# Side-chain choices in a nanobody against an anti-sigma factor antagonist

The target is an anti-sigma factor antagonist from Streptomyces. The site is a helical surface and its adjoining loops, where hydrophobic and polar side chains lie close together.

Target sequence: MGSDPKADPTTMHPAQNTDTATPSGPRTVLTLTGALDMDTCPRVTVTTDTLTLDGNTLVLDLSAVTFMDSSGLNMLLTLRNRAEAEQGTLELRGLPGQVLRLLDITGTRDLFILAP

Starting nanobody sequence: QLQLVESGGGLVQPGGSLRLSCEASGFTFSFFLSGWYRQAPGKQRELVAFISSGNGKAYADSVKGRFTISRDNAKNTVYLQMNSLRPEDTAIYYCAALTFSRDKLESYWGKGTPVTVSS

The predicted pose of the binder on its target:
């Protein structure tokens, strides 16, 4: 029986980018997996609450997200607002097609900074 | 049975202010993503401002610093305070409430309230 290396759909793998010589400050990458919904988003929020965003960039990697509902979009908007209030930056990367479609039909795509 | 009723639109001179209101009936705003969209003649509808159920707020770049979205849960009403209005803000303004799960989007829209900014 093989191990289940990433069974938790909200498992996050924070990997702080140590390229802090840039003027934009240090970068922290959080990789999200599975669903972003009412059951899973609180766990993401607990993790992001431990981060200092002042002068820093938080990158959420969504490439392993399977779907996002309105709770997921609510979490992203709340985190974006917090980042701006704390003089930090939120970037999204790796947006799956379902997430992109959701941002398009809600008209919210341009509210987010999309990283390569 | 679910309704959004907008009010507060009208004619105003450049530099003026208007406050739009959107009262919901048949559902509770605080469980929804809520926002204001606008559509000028010949243009696509665009997002103006959004307020999340967690009270996170976001604005289109064109209105930042001039418009403020807010919510009064006791009145089940979302507001858009529009200050320093410009002719390019002329549009029909629509209130929207959105919820979705998996691949299903449910959206509710008002009929729109026109705003005209001209001398």
């Amino acid at each position: 029986m093989g191990s289940d290396p990433k069974a938790d759909p909200t498992t996050m793998h924070p990997a702080q980018n140590t390229d802090t010589a840039t003027p934009s400050g240090p970068r922290t990458v959080l990789t999200l997996t599975g669903a972003l919904d009412m059951d899973t988003c609180p766990r993401v929020t607990v993790t992001t609450d431990t981060l200092t965003l002042d002068g820093n960039t938080l990158v959420l990697d969504l490439s392993a997200v399977t779907f996002m509902d309105s709770s997921g979009l609510n979490m992203l908007l709340t985190l974006r607002n917090r980042a701006e209030a704390e003089q930090g930056t939120l970037e999204l990367r790796g947006l799956p097609g379902q997430v992109l479609r959701l941002l398009d039909i809600t008209g919210t795509r341009d509210l987010f900074i999309l990283a390569p | 049975q679910l309704q959004l009723v907008e009010s507060g639109g009208g004619l105003v001179q450049p530099g003026g202010s208007l406050r739009l209101s959107c009262e919901a009936s048949g559902f509770t705003f605080s469980f929804f993503l809520s926002g204001w969209y606008r559509q000028a003649p010949g243009k696509q509808r665009e997002l103006v401002a959004f307020i999340s159920s967690g009270n996170g707020k976001a604005y289109a770049d064109s209105v930042k610093g001039r418009f403020t979205i807010s919510r009064d849960n006791a009145k089940n009403t979302v507001y858009l305070q529009m200050n320093s209005l410009r002719p390019e803000d002329t549009a029909i303004y629509y209130c929207a409430a959105l919820t979705f799960s998996r691949d299903k989007l449910e959206s509710y829209w008002g009929k729109g309230t026109p705003v005209t900014v001209s001398s």

All structures and effects described here come from computational prediction, not measurement, and real binding may differ. Residues are numbered sequentially along each chain, not by an antibody scheme. Each design is made from the best one so far, the incumbent, and compared with it.

## 1. A58L

Swapping in A58L is predicted to weaken binding, so the starting design stays. Binder Ala58, in CDR2, rests against target Leu111. With leucine the complex cannot be modelled confidently, so crowding by the larger side chain is only a possible explanation.

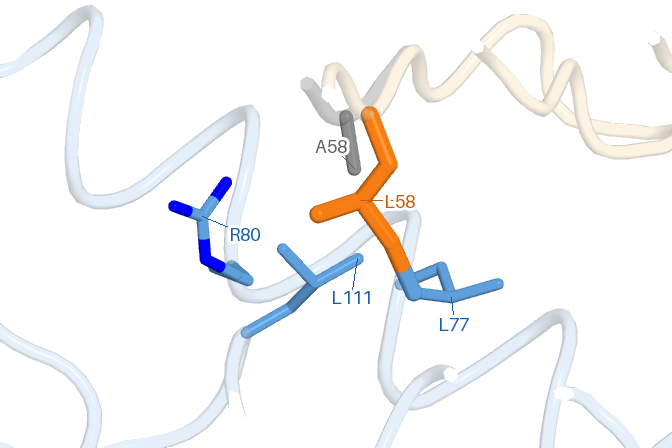
A58L beside target Leu77, Arg80 and Leu111, with the old side chain in gray, the new one in orange and target residues in blue. The close-ups each come from a single predicted structure, whose polar contacts are dashed; some don't hold up in repeat predictions, and the text doesn't count them.

## 2. G56I

The predicted effect of G56I on binding is strongly favorable. Glycine at this CDR2 position only grazes target Thr78 and Asn81, whereas isoleucine packs against Leu77 and Thr78. Filling this space apparently outweighs the contacts lost by binder Leu33 and Ala58. This design becomes the incumbent.

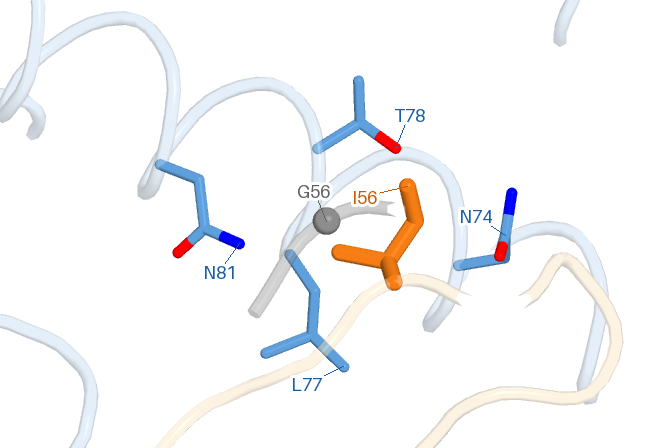
G56I with target Asn74, Leu77, Thr78 and Asn81.

## 3. I56Q

For I56Q, the expected change in binding is an increase. Glutamine keeps the packing against target Leu77 and Thr78 and adds a hydrogen bond to Asn81, while binder Ala58 regains target Leu111. A carbon stem with a polar tip seems to suit this mixed surface. Gln56 is carried forward.

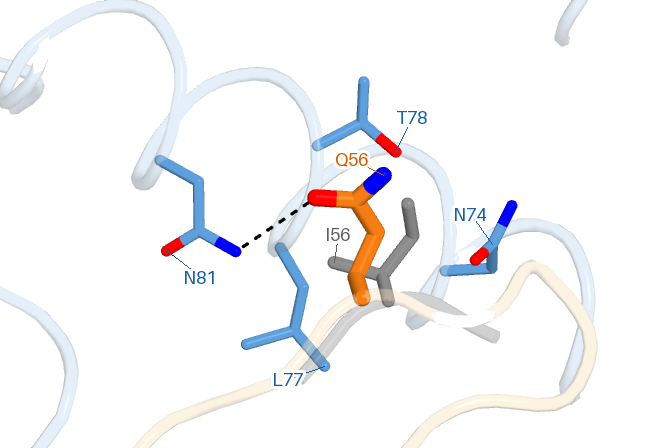
I56Q with target Asn74, Leu77, Thr78 and Asn81.

## 4. S52T, Y59F, R102W and L105V

As far as predicted binding goes, S52T, Y59F, R102W and L105V together are beneficial. In CDR3, binder Arg102 packs only against target Phe67. Tryptophan spreads across target Thr66, Phe67, Met68, Gln98 and Val99, with backbone hydrogen bonds to Met68 and Gln98.

The other positions change little: binder Thr52 keeps the hydrogen bond to target Asn74, binder Val105 still meets target Ile105, and binder Phe59 remains peripheral. Binder Gly54 loses its hydrogen bond to target Asn74, and binder Gln56 leaves target Leu77. This design alone cannot apportion credit, and all four mutations enter the incumbent.

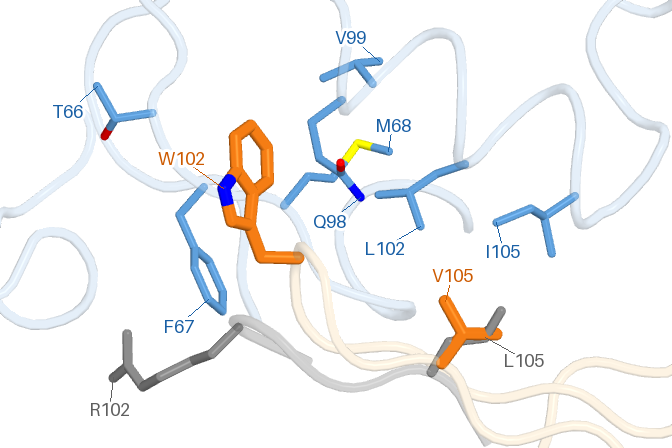
R102W and L105V with target Thr66, Phe67, Met68, Gln98, Val99 and Ile105.

## 5. W102Q

Against the target, the W102Q variant is predicted to perform worse than the incumbent. Glutamine retains only the contact with target Phe67, and binder Val105 loses target Ile105. The backbone hydrogen bonds at binder position 102 also vanish, suggesting that the broad indole ring helps seat the main chain.

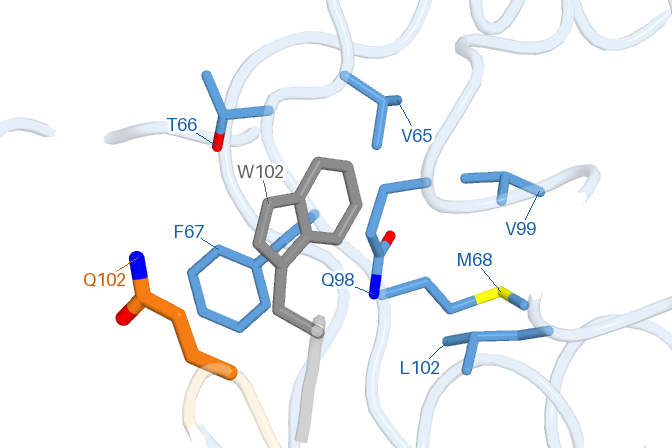
W102Q with target Thr66, Phe67, Met68, Gln98 and Val99.

## 6. Q56R, F100L, S101R and W102Y

Introducing Q56R, F100L, S101R and W102Y is expected to leave a much weaker binder. The mutations replace binder Gln56 and Trp102 along with Phe100, which lies against target Met68, Asp69, Ser70, Leu73, Leu102 and Thr106. No reliable placement of the binder emerges, so the loss cannot be traced to particular contacts.

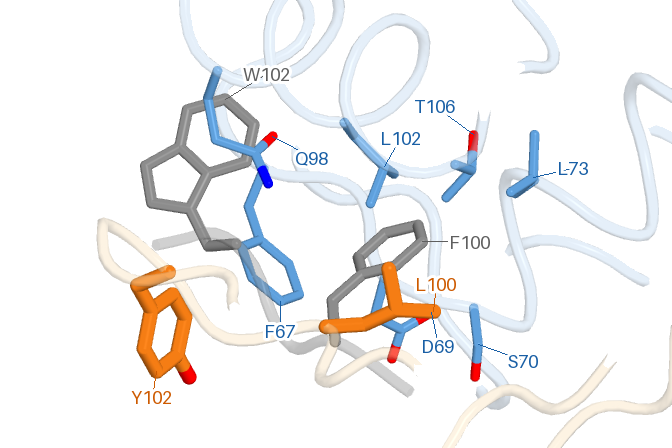
F100L and W102Y with target Phe67, Ser70, Leu73, Gln98 and Leu102.

## 7. L33I

The computed verdict on L33I is unfavorable. Leucine at this CDR1 position packs against target Ser70, which isoleucine hardly reaches. Binder Phe50 also loses target Leu73 and Thr106, and binder Ala58 loses target Leu111. Branching closer to the backbone may disturb the neighboring packing.

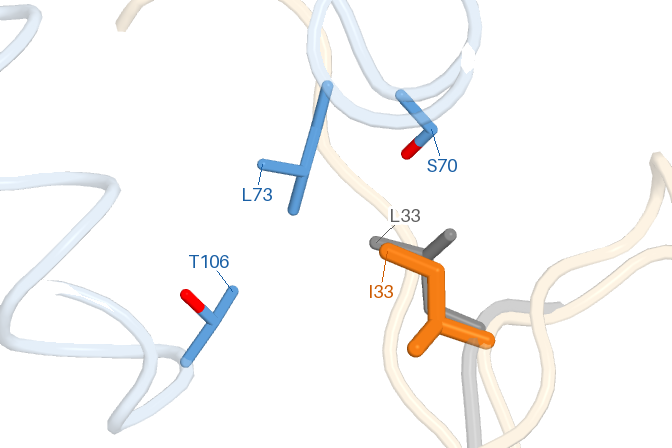
L33I with target Ser70, Leu73 and Thr106.

## 8. L98D

For L98D, the predicted change in binding is a large decrease. Binder Leu98, in CDR3, sits against target Thr106, while aspartate makes only glancing contact. Binder Phe100 also loses target Met68 and its hydrogen bonds to Ser70. A short, charged group is probably a poor substitute for nonpolar packing that supports the loop.

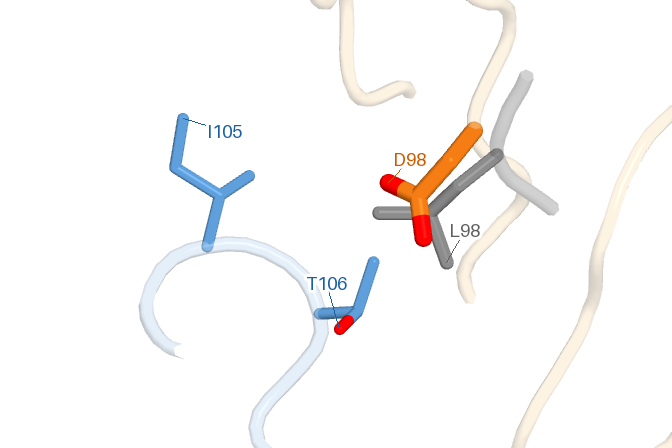
L98D with target Ile105 and Thr106.

## 9. S101R

As far as modelled binding goes, S101R is neutral. Serine at this CDR3 position skims target Phe67, Met68 and Asp69, and arginine packs against Phe67 and Asp69. The added contact brings no evident benefit, so the incumbent keeps serine.

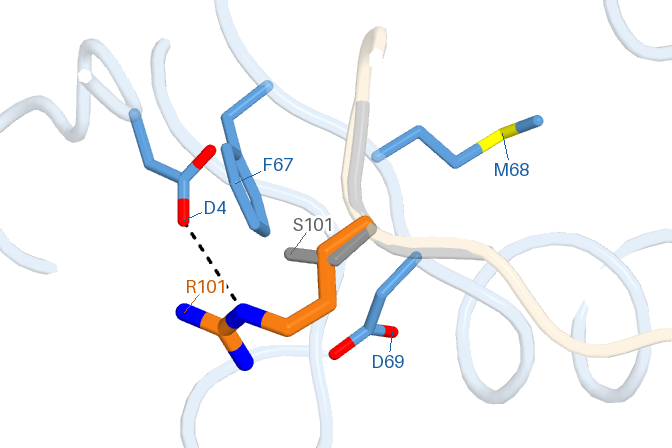
S101R with target Asp4, Phe67, Met68 and Asp69.

## 10. S101M

The S101M variant is expected to perform far worse against the target than the incumbent. Methionine only brushes target Phe67, while neighboring binder Phe100 loses target Met68, Leu73 and the hydrogen bond to the Ser70 backbone. Since arginine is tolerated, size alone is an unlikely cause. A hydrophobic side chain here may favor a different loop arrangement.

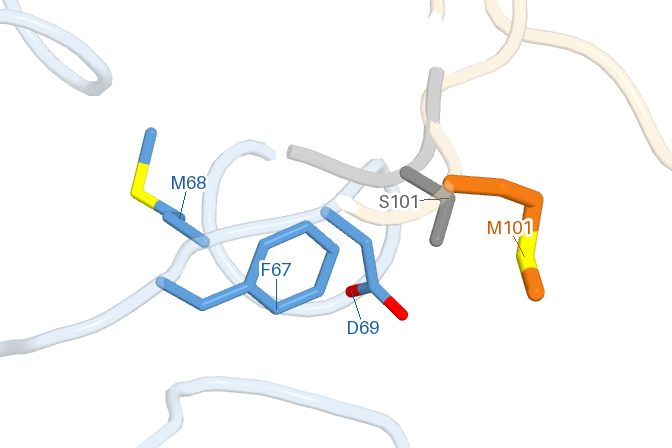
S101M with target Phe67, Met68 and Asp69.

## 11. F50L, T52I, K57E and L98R

Swapping in F50L, T52I, K57E and L98R is predicted to weaken binding greatly. Binder Phe50 covers target Leu73, Leu77, Thr106 and Thr108, a patch that leucine scarcely touches. Binder Ile52 packs against target Asn74 and Leu77 but lacks threonine's hydrogen bond.

Binder Glu57 preserves a backbone hydrogen bond to target Asn81, and binder Arg98 trades target Thr106 for packing and hydrogen bonding with target Ile105. The lost aromatic packing plausibly matters, but no mutation is isolated.

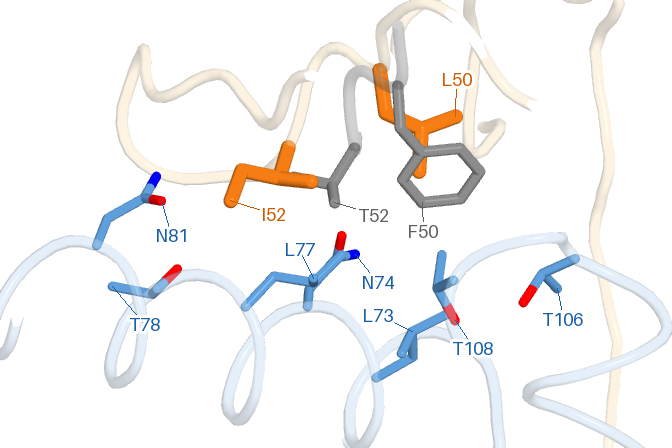
F50L and T52I with target Leu73, Asn74, Leu77, Thr106 and Thr108.

## 12. V105I

The predicted effect of V105I on binding is neutral. Valine at this CDR3 position contacts target Ile105, and isoleucine reaches target Leu102 as well. Either branched hydrophobic residue appears sufficient, and the incumbent retains valine.

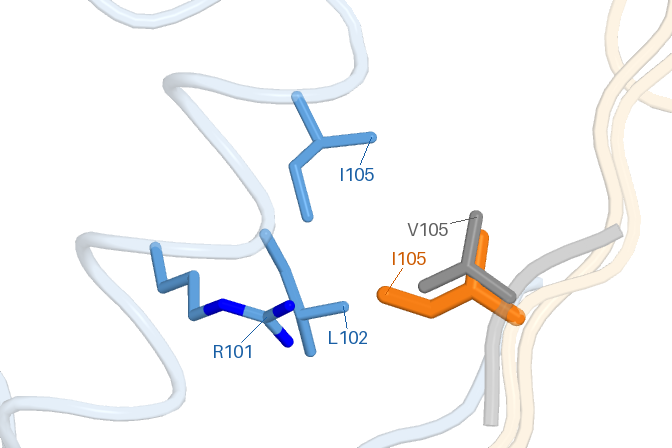
V105I with target Arg101, Leu102 and Ile105.

## 13. F59Y

For F59Y, essentially no change in binding is expected. Both rings lie at the fringe of the interface, just within reach of target Leu111. This mutation restores the starting residue, which suggests that Y59F contributes little to design 4. The incumbent keeps Phe59.

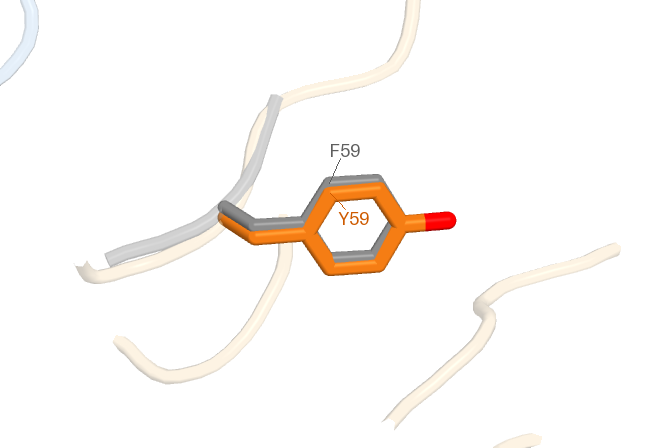
F59Y, with no target residue near enough to be drawn.

## 14. F59L, L98T, F100R and S101N

For predicted binding, the combination of F59L, L98T, F100R and S101N is highly detrimental. Binder Arg100 merely grazes target Asp69 and Ser70, giving up phenylalanine's packing and backbone hydrogen bonds, and binder Trp102 loses its own backbone bonds. Binder Thr98 still meets target Thr106, while binder positions 59 and 101 stay marginal. Placing a charge at a largely nonpolar patch is a likely cause, though the other mutations may contribute.

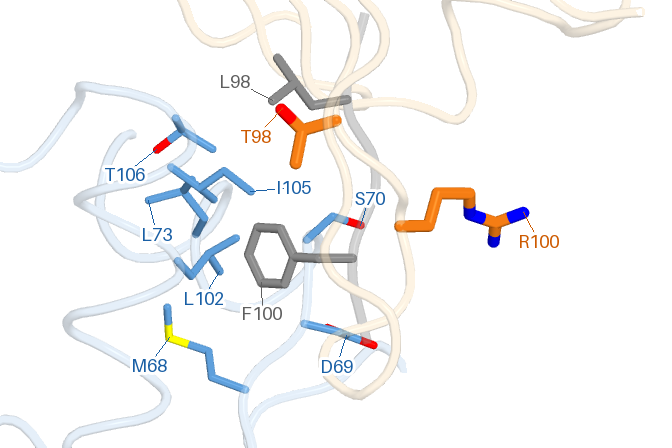
F100R and L98T with target Met68, Asp69, Ser70, Leu73, Leu102 and Thr106.

## 15. F50W, G54A, F59H and S101N

The variant carrying F50W, G54A, F59H and S101N is predicted to perform far worse than the incumbent. Binder Trp50 keeps target Leu77, Thr106 and Thr108 but loses Leu73, and binder Gln56 no longer hydrogen bonds to target Asn81. Binder Ala54 and His59 make little contact, while Asn101 settles against target Phe67. These modest shifts do not readily explain so large a loss.

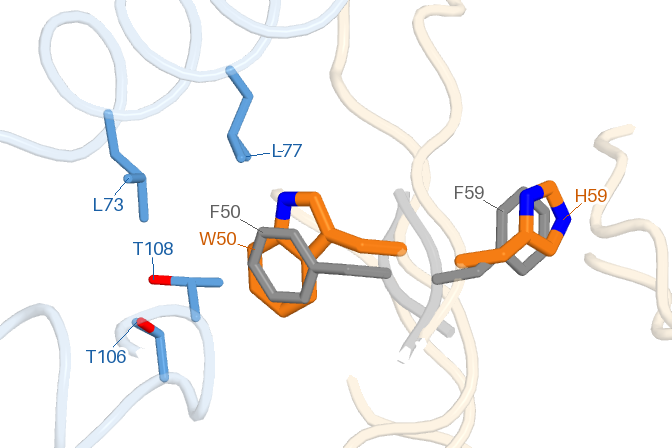
F50W and F59H with target Leu73, Leu77, Thr106 and Thr108.

## 16. S101F

Introducing S101F is expected to leave a weaker binder. The ring finds only slight contact with target Phe67 and Asp69, and binder Leu98 loses target Thr106. As with methionine, a hydrophobic group here seems to unsettle its neighbors without gaining packing of its own.

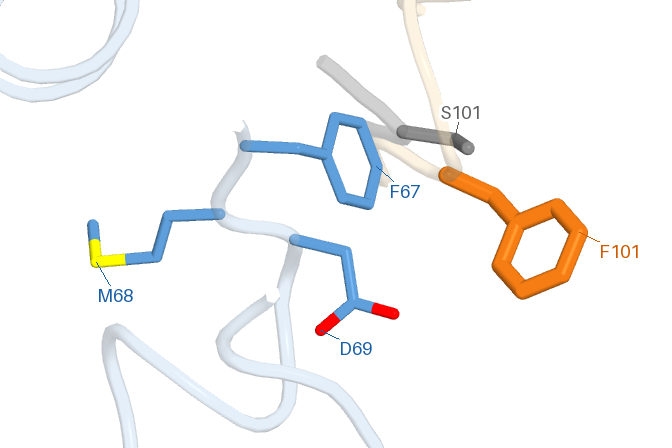
S101F with target Phe67, Met68 and Asp69.

## 17. W102Y

The computed verdict on W102Y is unfavorable. Like glutamine, tyrosine keeps only target Phe67 and forfeits the backbone hydrogen bonds. Binder Phe100 also loses target Met68. Aromatic character alone appears insufficient, and the size and shape of tryptophan's fused rings probably matter.

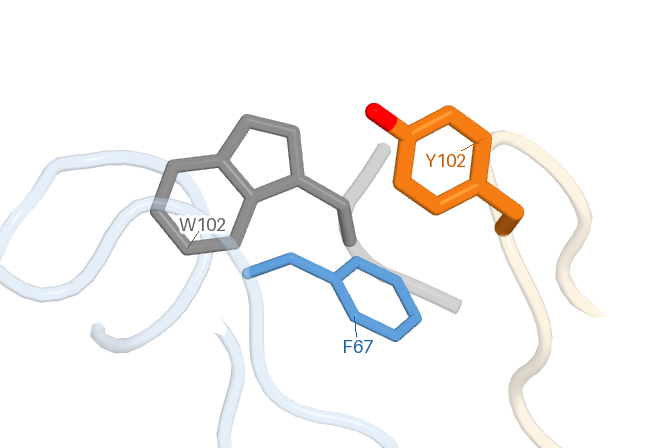
W102Y with target Phe67, the old binder superimposed on the new pose.

## 18. F100Y

For F100Y, the predicted change in binding is a decrease. Tyrosine keeps the backbone hydrogen bonds to target Ser70 and adds a hydrogen bond to target Gln98, but its packing shifts away from target Met68, Leu73 and Thr106 toward Phe67, Gln98 and Ile105. Binder Trp102 loses target Thr66 and Met68. Accommodating the hydroxyl may cost more than the new bond returns.

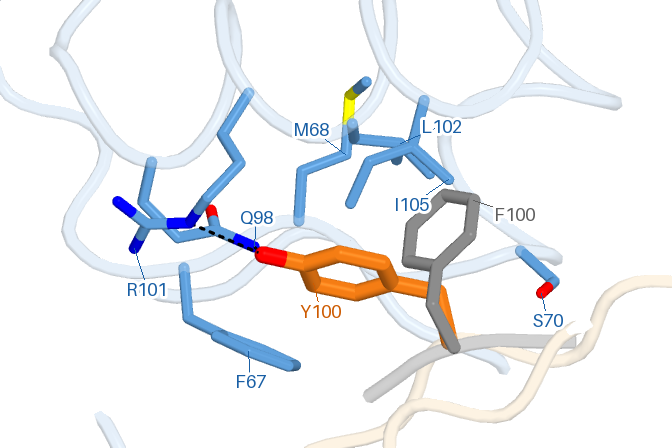
F100Y with target Phe67, Met68, Ser70, Gln98, Leu102 and Ile105.

## The final design and what the target wants

Design 4 is the best overall and is predicted to bind far better than the start. It carries S52T, G56Q (by way of isoleucine), Y59F, R102W and L105V.

Final sequence: QLQLVESGGGLVQPGGSLRLSCEASGFTFSFFLSGWYRQAPGKQRELVAFITSGNQKAFADSVKGRFTISRDNAKNTVYLQMNSLRPEDTAIYYCAALTFSWDKVESYWGKGTPVTVSS

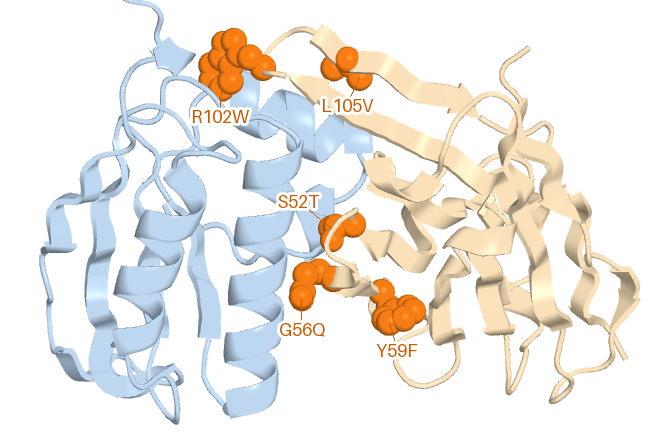
The whole final complex, with the target in pale blue, the binder in pale orange and side chains that differ from the start as orange spheres.

In CDR3, the predictions favor Phe100 over the target patch around Met68, Leu73 and Leu102, and binder Trp102 spanning the target's Thr66 to Met68 loop and the helix bearing Gln98. Both combine packing with backbone hydrogen bonds. Beside them, leucine is favored at binder position 98, and valine or isoleucine serves at 105.

In CDR2, the predictions favor glutamine at 56, which packs against target Thr78 and hydrogen bonds to Asn81, and a small alanine at binder position 58. The best design also has Phe50 over target Leu73 and Leu77 and a small hydroxyl-bearing residue at 52 facing target Asn74, though neither position is varied alone. In CDR1, leucine is preferred to isoleucine at 33. Framework residues Tyr37, Leu47 and Lys64 meet target Thr106, Leu111 and Glu84 respectively, but their importance is untested.

The predictions disfavor aspartate at binder position 98, tyrosine at 100, smaller replacements for tryptophan at 102, and hydrophobic side chains at 101, where serine or arginine fits. Overall, they favor new contacts that leave the binder's Phe100 and Trp102 seated as they are.